# Editing a minibinder against a helix-turn-helix regulator

The starting design is a 79-residue minibinder that lays its first and third helices against a helix-turn-helix transcriptional regulator from Betaproteobacteria.

Target: MTTPNPSAPDALARLPEVSRIVQRSPRQIRRDVAACLFPAPLKIGARAIAWRRSDIAAWIASRPAARING

Starting binder: SVEKIIDKIEDALDQFMVRMQEENPEFSRSEYRRLLNEIAEEKLKKIEDPEVIKIIKKEVNKEMDEILDFYLGDDFYFQ

Folding the sequences together gives this model.
Amino acid sequence: MTTPNPSAPDALARLPEVSRIVQRSPRQIRRDVAACLFPAPLKIGARAIAWRRSDIAAWIASRPAARING
Amino acid sequence: SVEKIIDKIEDALDQFMVRMQEENPEFSRSEYRRLLNEIAEEKLKKIEDPEVIKIIKKEVNKEMDEILDFYLGDDFYFQ
Repeated sequence: MTTPNPSAPDALARLPEVSRIVQRSPRQIRRDVAACLFPAPLKIGARAIAWRRSDIAAWIASRPAARING
Repeated sequence: SVEKIIDKIEDALDQFMVRMQEENPEFSRSEYRRLLNEIAEEKLKKIEDPEVIKIIKKEVNKEMDEILDFYLGDDFYFQ
């Protein structure tokens, strides 16, 4: 049995997982959200936040491709 | 440098709040602010120059509201 894939109905990701996926520290993610450079999280409880996986995927898809020779 | 010290303190504050997301205690915003201040004060113990301490405290305290807004899910980001 394979694990559920991210193309299923939109699911949430908590900050430690988001940090790993996008390779940015929690502090950097917080600062990027404040600068409108990263999608804002959803409030999922009184003191809890998470992101829609589709928002993370869209952010990743919008990254420009790196050039070796720049 | 003062900026590097501020970055280290704020990183510690962010890491504390990430842990609290997992533990999900029923602390109020003011209780969270008190705990963040304690972490900052501990990091400042190794600094001897009182004017440097004053500068760092001012910057870290200013950032604490942004930290709390973010992790507690307040609407700050949409305004």

The binder's acidic D7, E10, D14 and E63 form salt bridges with a cluster of target arginines, R27, R30 and R31. Binder F70 sits among target R30, V33, P41, I49 and W51, while binder V18 rests on target L15, P16 and P26. Binder Q21 hydrogen-bonds to target R14, R47 and I49.

All structures and binding effects described here are computed predictions, not measurements. Each step edits the best design so far, and its edits are carried forward only if the variant ranks better.

## Step 1

D7→W/E10→Y/I67→Y/F70→M ranks far worse than the starting design. The variant cannot be placed reliably on the target. It gives up acids that paired with target R27 and the ring beside target W51, and either loss could matter.

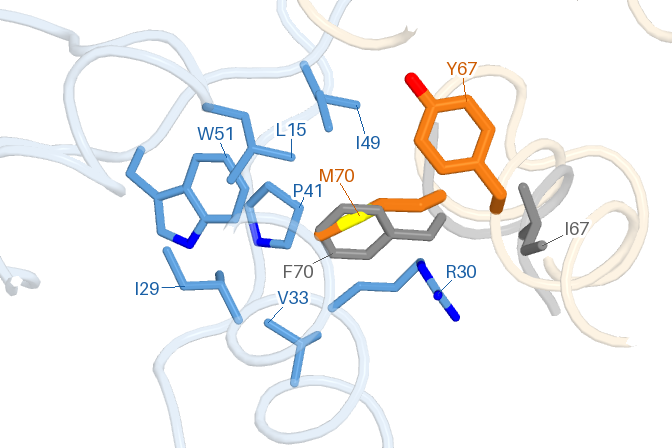
F70→M/I67→Y near target R30, I49 and W51, with old side chains gray, new ones orange and target residues blue. These views use one predicted model apiece and draw its polar contacts as dashes; the discussion ignores those that don't recur across predictions.

## Step 2

Q21→S/E22→N/I67→V/L72→Y comes out far behind in the prediction. Binder S21 loses glutamine's hydrogen bonds to the backbone of target R47 and I49, probably because serine is shorter. Binder V67 and Y72 keep their partners, but Y71 moves from target L15 to I49.

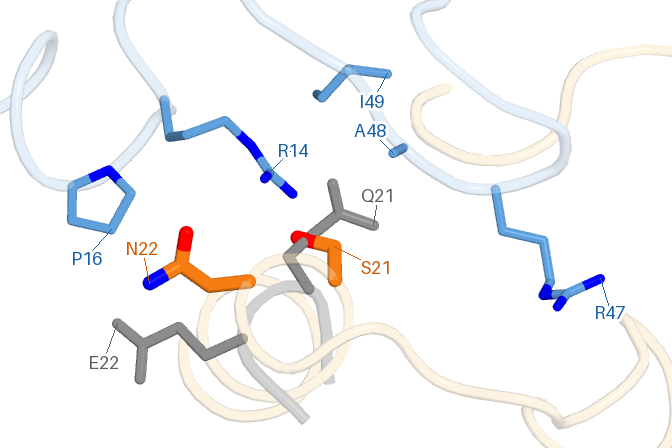
Q21→S/E22→N beside target R14, P16, R47 and I49.

## Step 3

D14→E/Q21→F/E63→W/F70→E is far inferior by the score. No dependable binding arrangement emerges. Burying a charge in place of binder F70 is likely costly, and phenylalanine cannot supply the side-chain hydrogen bonds of binder Q21.

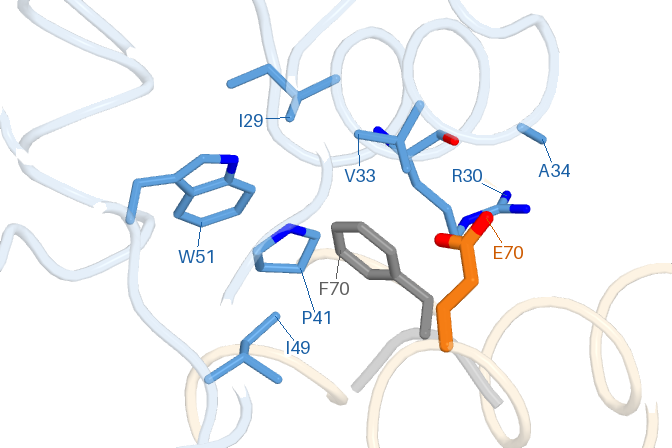
F70→E, laid onto the earlier design's pose, among target V33, I49 and W51.

## Step 4

With E10→D/E63→K/F70→D/F78→V, the design ranks far worse. Its placement is uncertain. In the original arrangement, binder D70 would face a largely nonpolar pocket, and K63 would bring positive charge toward target R30 and R31.

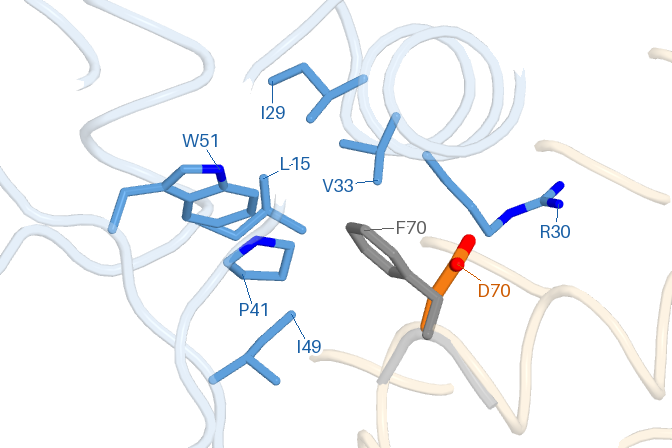
F70→D, laid onto the earlier design's pose, near target P41, I49 and W51.

## Step 5

The prediction puts E26→M/F27→M/F70→H/L72→I far behind. The binder shifts, with H70 leaving target V33 and P41 and reaching L15, and binder I72 leaving target R47. Neither methionine makes a lasting contact. The smaller, more polar histidine may suit the pocket less well than phenylalanine.

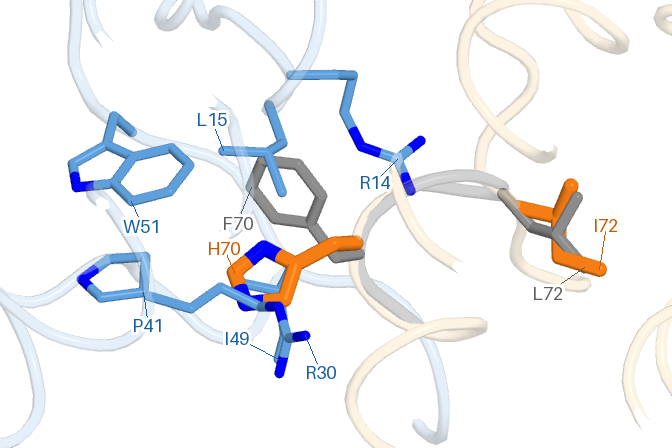
F70→H/L72→I near target R14, L15 and W51, with the old binder laid onto the new pose.

## Step 6

D11→G/D14→E/E63→D/F78→M ranks far worse. Binder E14 still pairs with target R30, but binder D63 trades target R30 and R31 for R27, and binder M78 loses touch with target A40. The altered reach of the acids may contribute, as may glycine's tendency to loosen a helix.

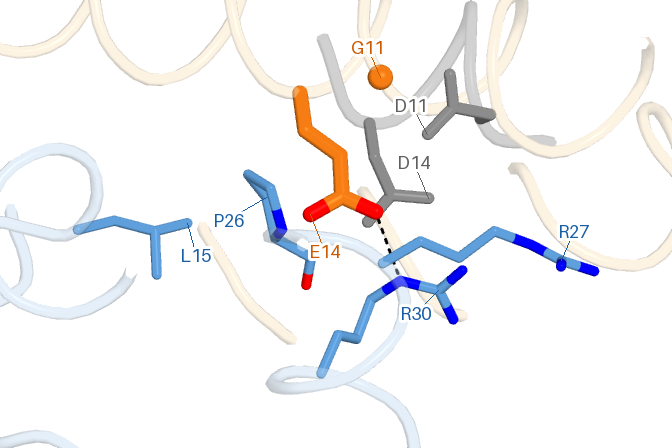
D14→E/D11→G facing target P26, R27 and R30.

## Step 7

By the score, N24→Y/P25→A/I67→T/F70→Y is far inferior. Binder T67 and Y70 keep the old partners, although E63 loses its salt bridge to target R31. The contacts do not clearly explain so large a drop, though the new hydroxyls may be costly to bury.

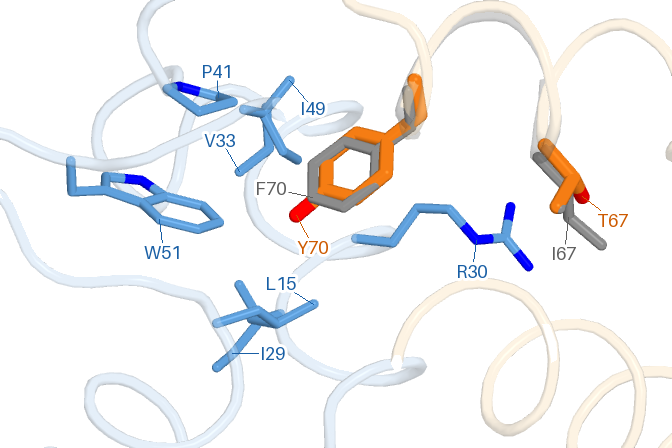
F70→Y/I67→T against target R30, V33 and W51.

## Step 8

D14→Q/E22→L/P25→A/E63→D comes out far behind. The model finds no trustworthy placement. Binder D14 and E63 both paired with target R30, so neutralizing one and shortening the other may disturb that network.

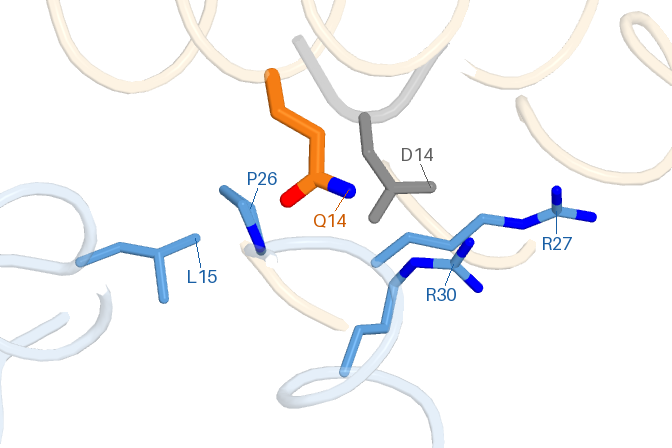
D14→Q near target P26, R27 and R30.

## Step 9

E10→L/E66→K/Y71→F/F78→M ranks about level with the starting design, which is retained. Binder L10 still leans on target R27 without the former salt bridges, and binder F71 still covers target L15. Binder M78 lets go of target A40. In this combination, the lost charge, hydroxyl and loop contact appear dispensable.

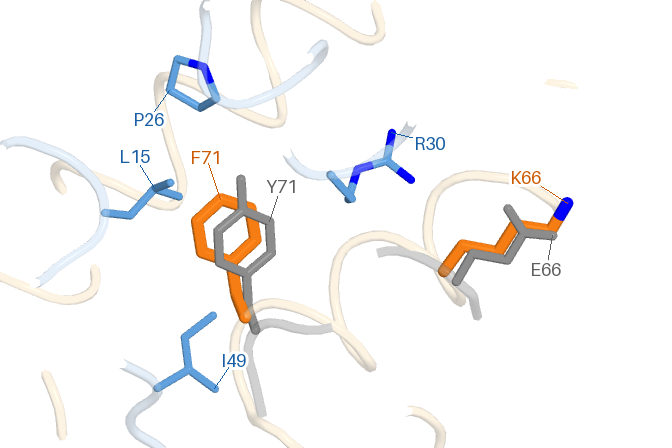
Y71→F/E66→K near target L15, R30 and I49.

## Step 10

D7→N/K54→R/D75→S/F76→P comes out ahead and becomes the best design so far. Binder N7 stays against target R27, exchanging a salt bridge for a hydrogen bond from its neutral amide group. The other edited residues make no lasting target contact, but could influence the binder's own shape, so no single edit earns the credit.

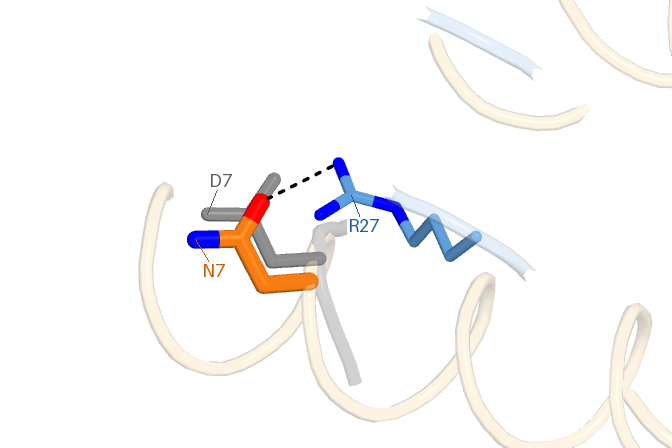
D7→N beside target R27.

## Step 11

N7→D/N24→G/D74→P/F78→Q ranks worse than the step 10 design. Binder D7 regains its salt bridge to target R27. However, binder P74 cannot keep the salt bridge to target K43, and binder Q78 loses the ring's packing against target P41 and I49. Releasing this terminal loop plausibly contributes.

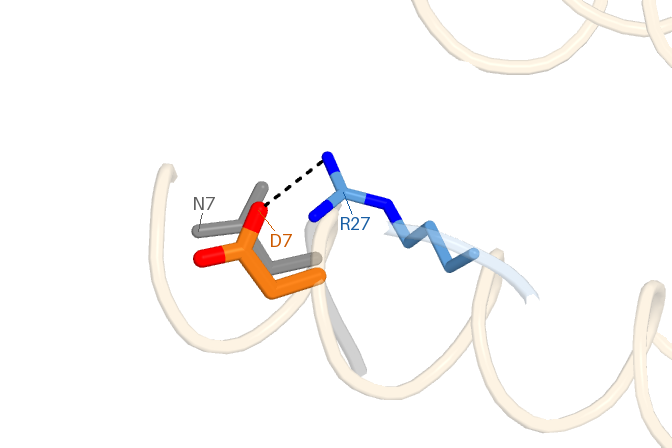
N7→D beside target R27.

## Step 12

Q15→N/P25→A/I47→V/Y77→D leaves the ranking essentially unchanged and is not kept. These binder positions at most graze the target before and after, which may explain their tolerance.

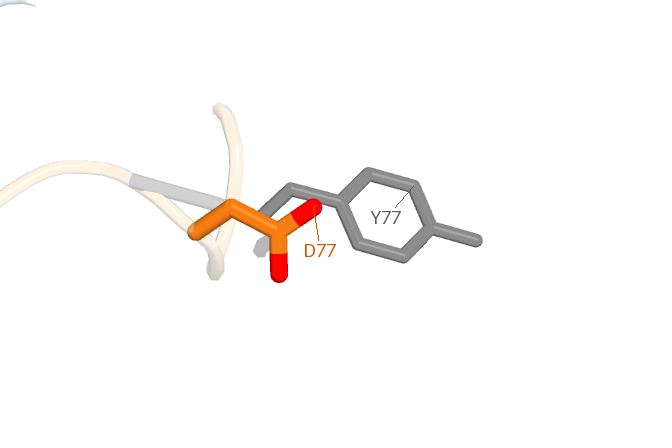
Y77→D, with no target residue close enough to be drawn.

## Step 13

N7→Y/D11→S/F70→Y/D74→E is far inferior by the score. The binder settles differently, and Y70 no longer reaches target V33 or P41. Binder Y7 moves from target R27 to S25, and binder E74 loses target K43. Tyrosine at position 70 again accompanies a large drop, though never as a lone edit.

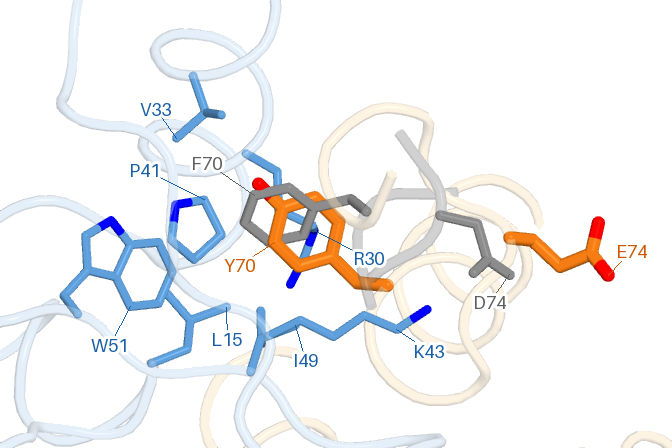
F70→Y/D74→E near target V33, P41, K43 and W51.

## Step 14

Q15→N/F27→Y/E63→A/E66→P is superior by the score, and all its edits are carried forward. Binder Y27 gains a backbone hydrogen bond with target R47, while binder N15 and P66 remain peripheral. Binder A63 gives up the salt bridges to target R30 and R31, but binder E10 switches from target R27 to R30, perhaps compensating. Which edit drives the gain is unresolved.

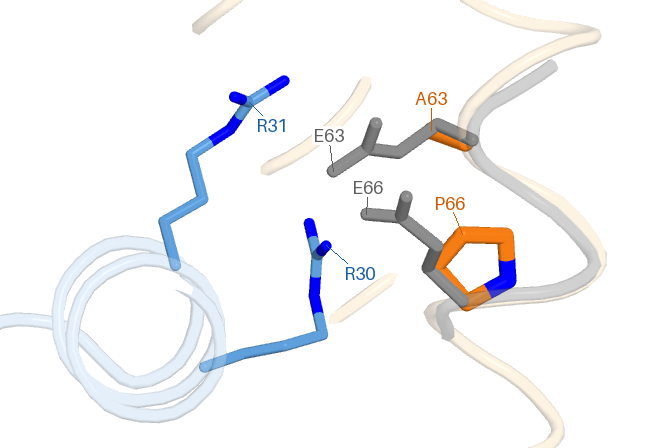
E63→A/E66→P near target R30 and R31.

## Step 15

Against the step 14 design, D11→K/D14→E/R29→Q/Y71→M ranks far worse. Binder K11 loses aspartate's packing and salt bridge with target R27. Binder E14 still pairs with target R30, and binder M71 still touches target L15, making the charge reversal a plausible cause.

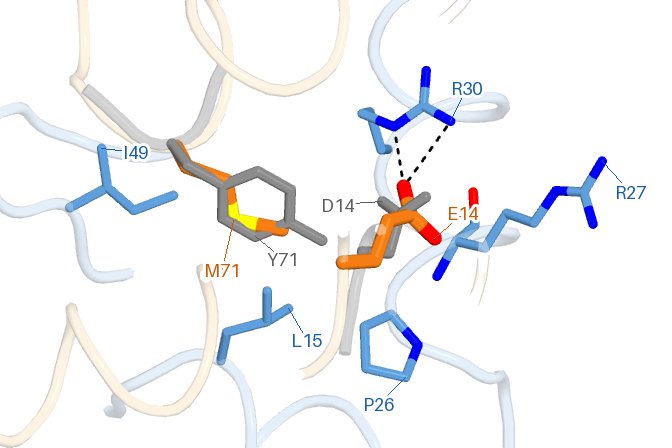
D14→E/Y71→M near target L15, R27 and R30.

## Step 16

E10→R/D11→S/Q21→Y/F70→L falls far behind in the prediction. No convincing complex is found. The edits remove acids facing the target's arginines, the glutamine bonded to target R14 and R47, and the ring in the pocket, so several causes are possible.

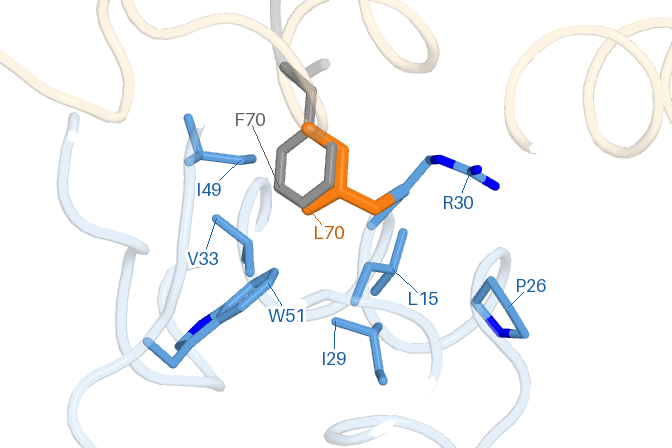
F70→L among target R30, V33, I49 and W51.

## Step 17

N7→E/E10→K/D14→E/L72→V ranks far worse. Binder K10 loses the salt bridges to target R30 and R31 and sits close to target R27, where repulsion is likely. Binder E7 pairs with that same arginine, and binder E14 and V72 keep their partners, so suspicion falls on the lysine.

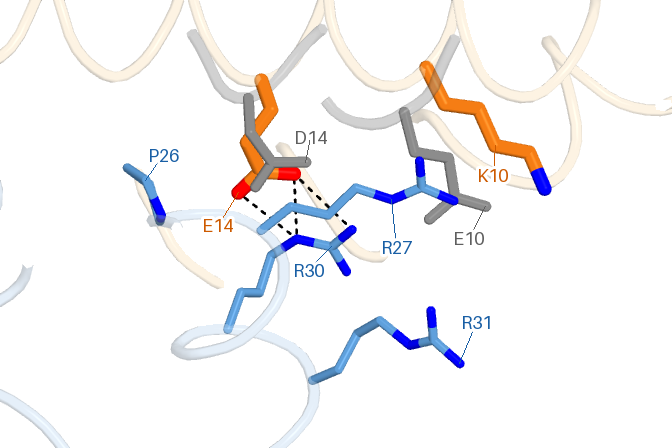
D14→E/E10→K facing target R27, R30 and R31.

## Step 18

D14→N/Y71→F/L72→K/F78→Y comes out far behind. Neutral binder N14 loses target R27 and R30, while binder K72 brings a like charge near target R47, whose hydrogen bond with binder Y27 disappears. Both aromatic replacements keep their packing, which suggests that the charge changes matter more.

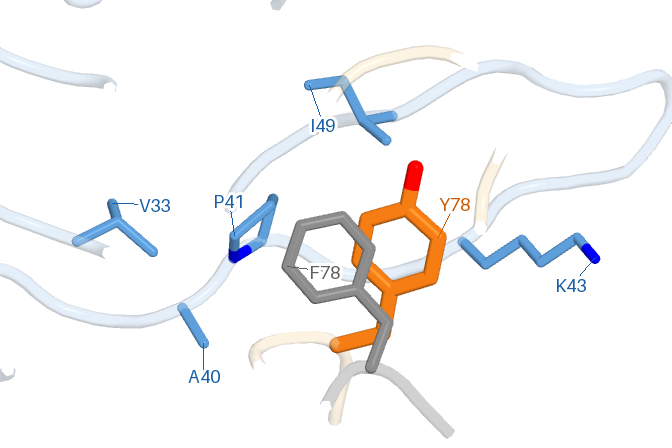
F78→Y near target P41, K43 and I49.

## The final design

The best design overall comes from step 14 and carries D7→N/Q15→N/F27→Y/K54→R/E63→A/E66→P/D75→S/F76→P. It ranks better than the start, and its interface is predicted with confidence.

Final binder: SVEKIINKIEDALDNFMVRMQEENPEYSRSEYRRLLNEIAEEKLKKIEDPEVIRIIKKEVNKAMDPILDFYLGDSPYFQ

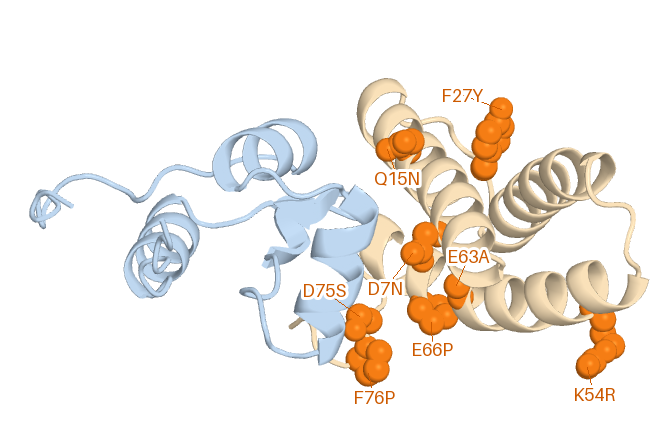
The final complex, with the target pale blue, the binder pale orange and side chains that differ from the start as orange spheres.

## What this target wants from a binder

Because every step combines edits, preferences at single positions are inferences. The predictions favor phenylalanine at binder position 70, in the pocket formed by target R30, V33, P41, I49 and W51. Every variant replacing it ranks far worse. Binder V18, I67, Y71 and L72 supply the surrounding nonpolar packing.

Facing the target's arginine cluster, the predictions favor aspartate at binder positions 11 and 14, with even glutamate at 14 appearing only in much poorer variants. The best design has asparagine at 7 and glutamate at 10. Not every salt bridge seems necessary, since leucine at 10 and alanine at 63 are each tolerated in one combination.

Along the target's strands and loops, the favored design hydrogen-bonds to target R47 through binder Q21 and Y27, pairs binder D74 with target K43, and rests binder F78 on target P41 and I49. The predictions argue against positive charge at binder positions 10, 11 and 72, against polar or charged side chains at 70, and against replacing the glutamine at 21.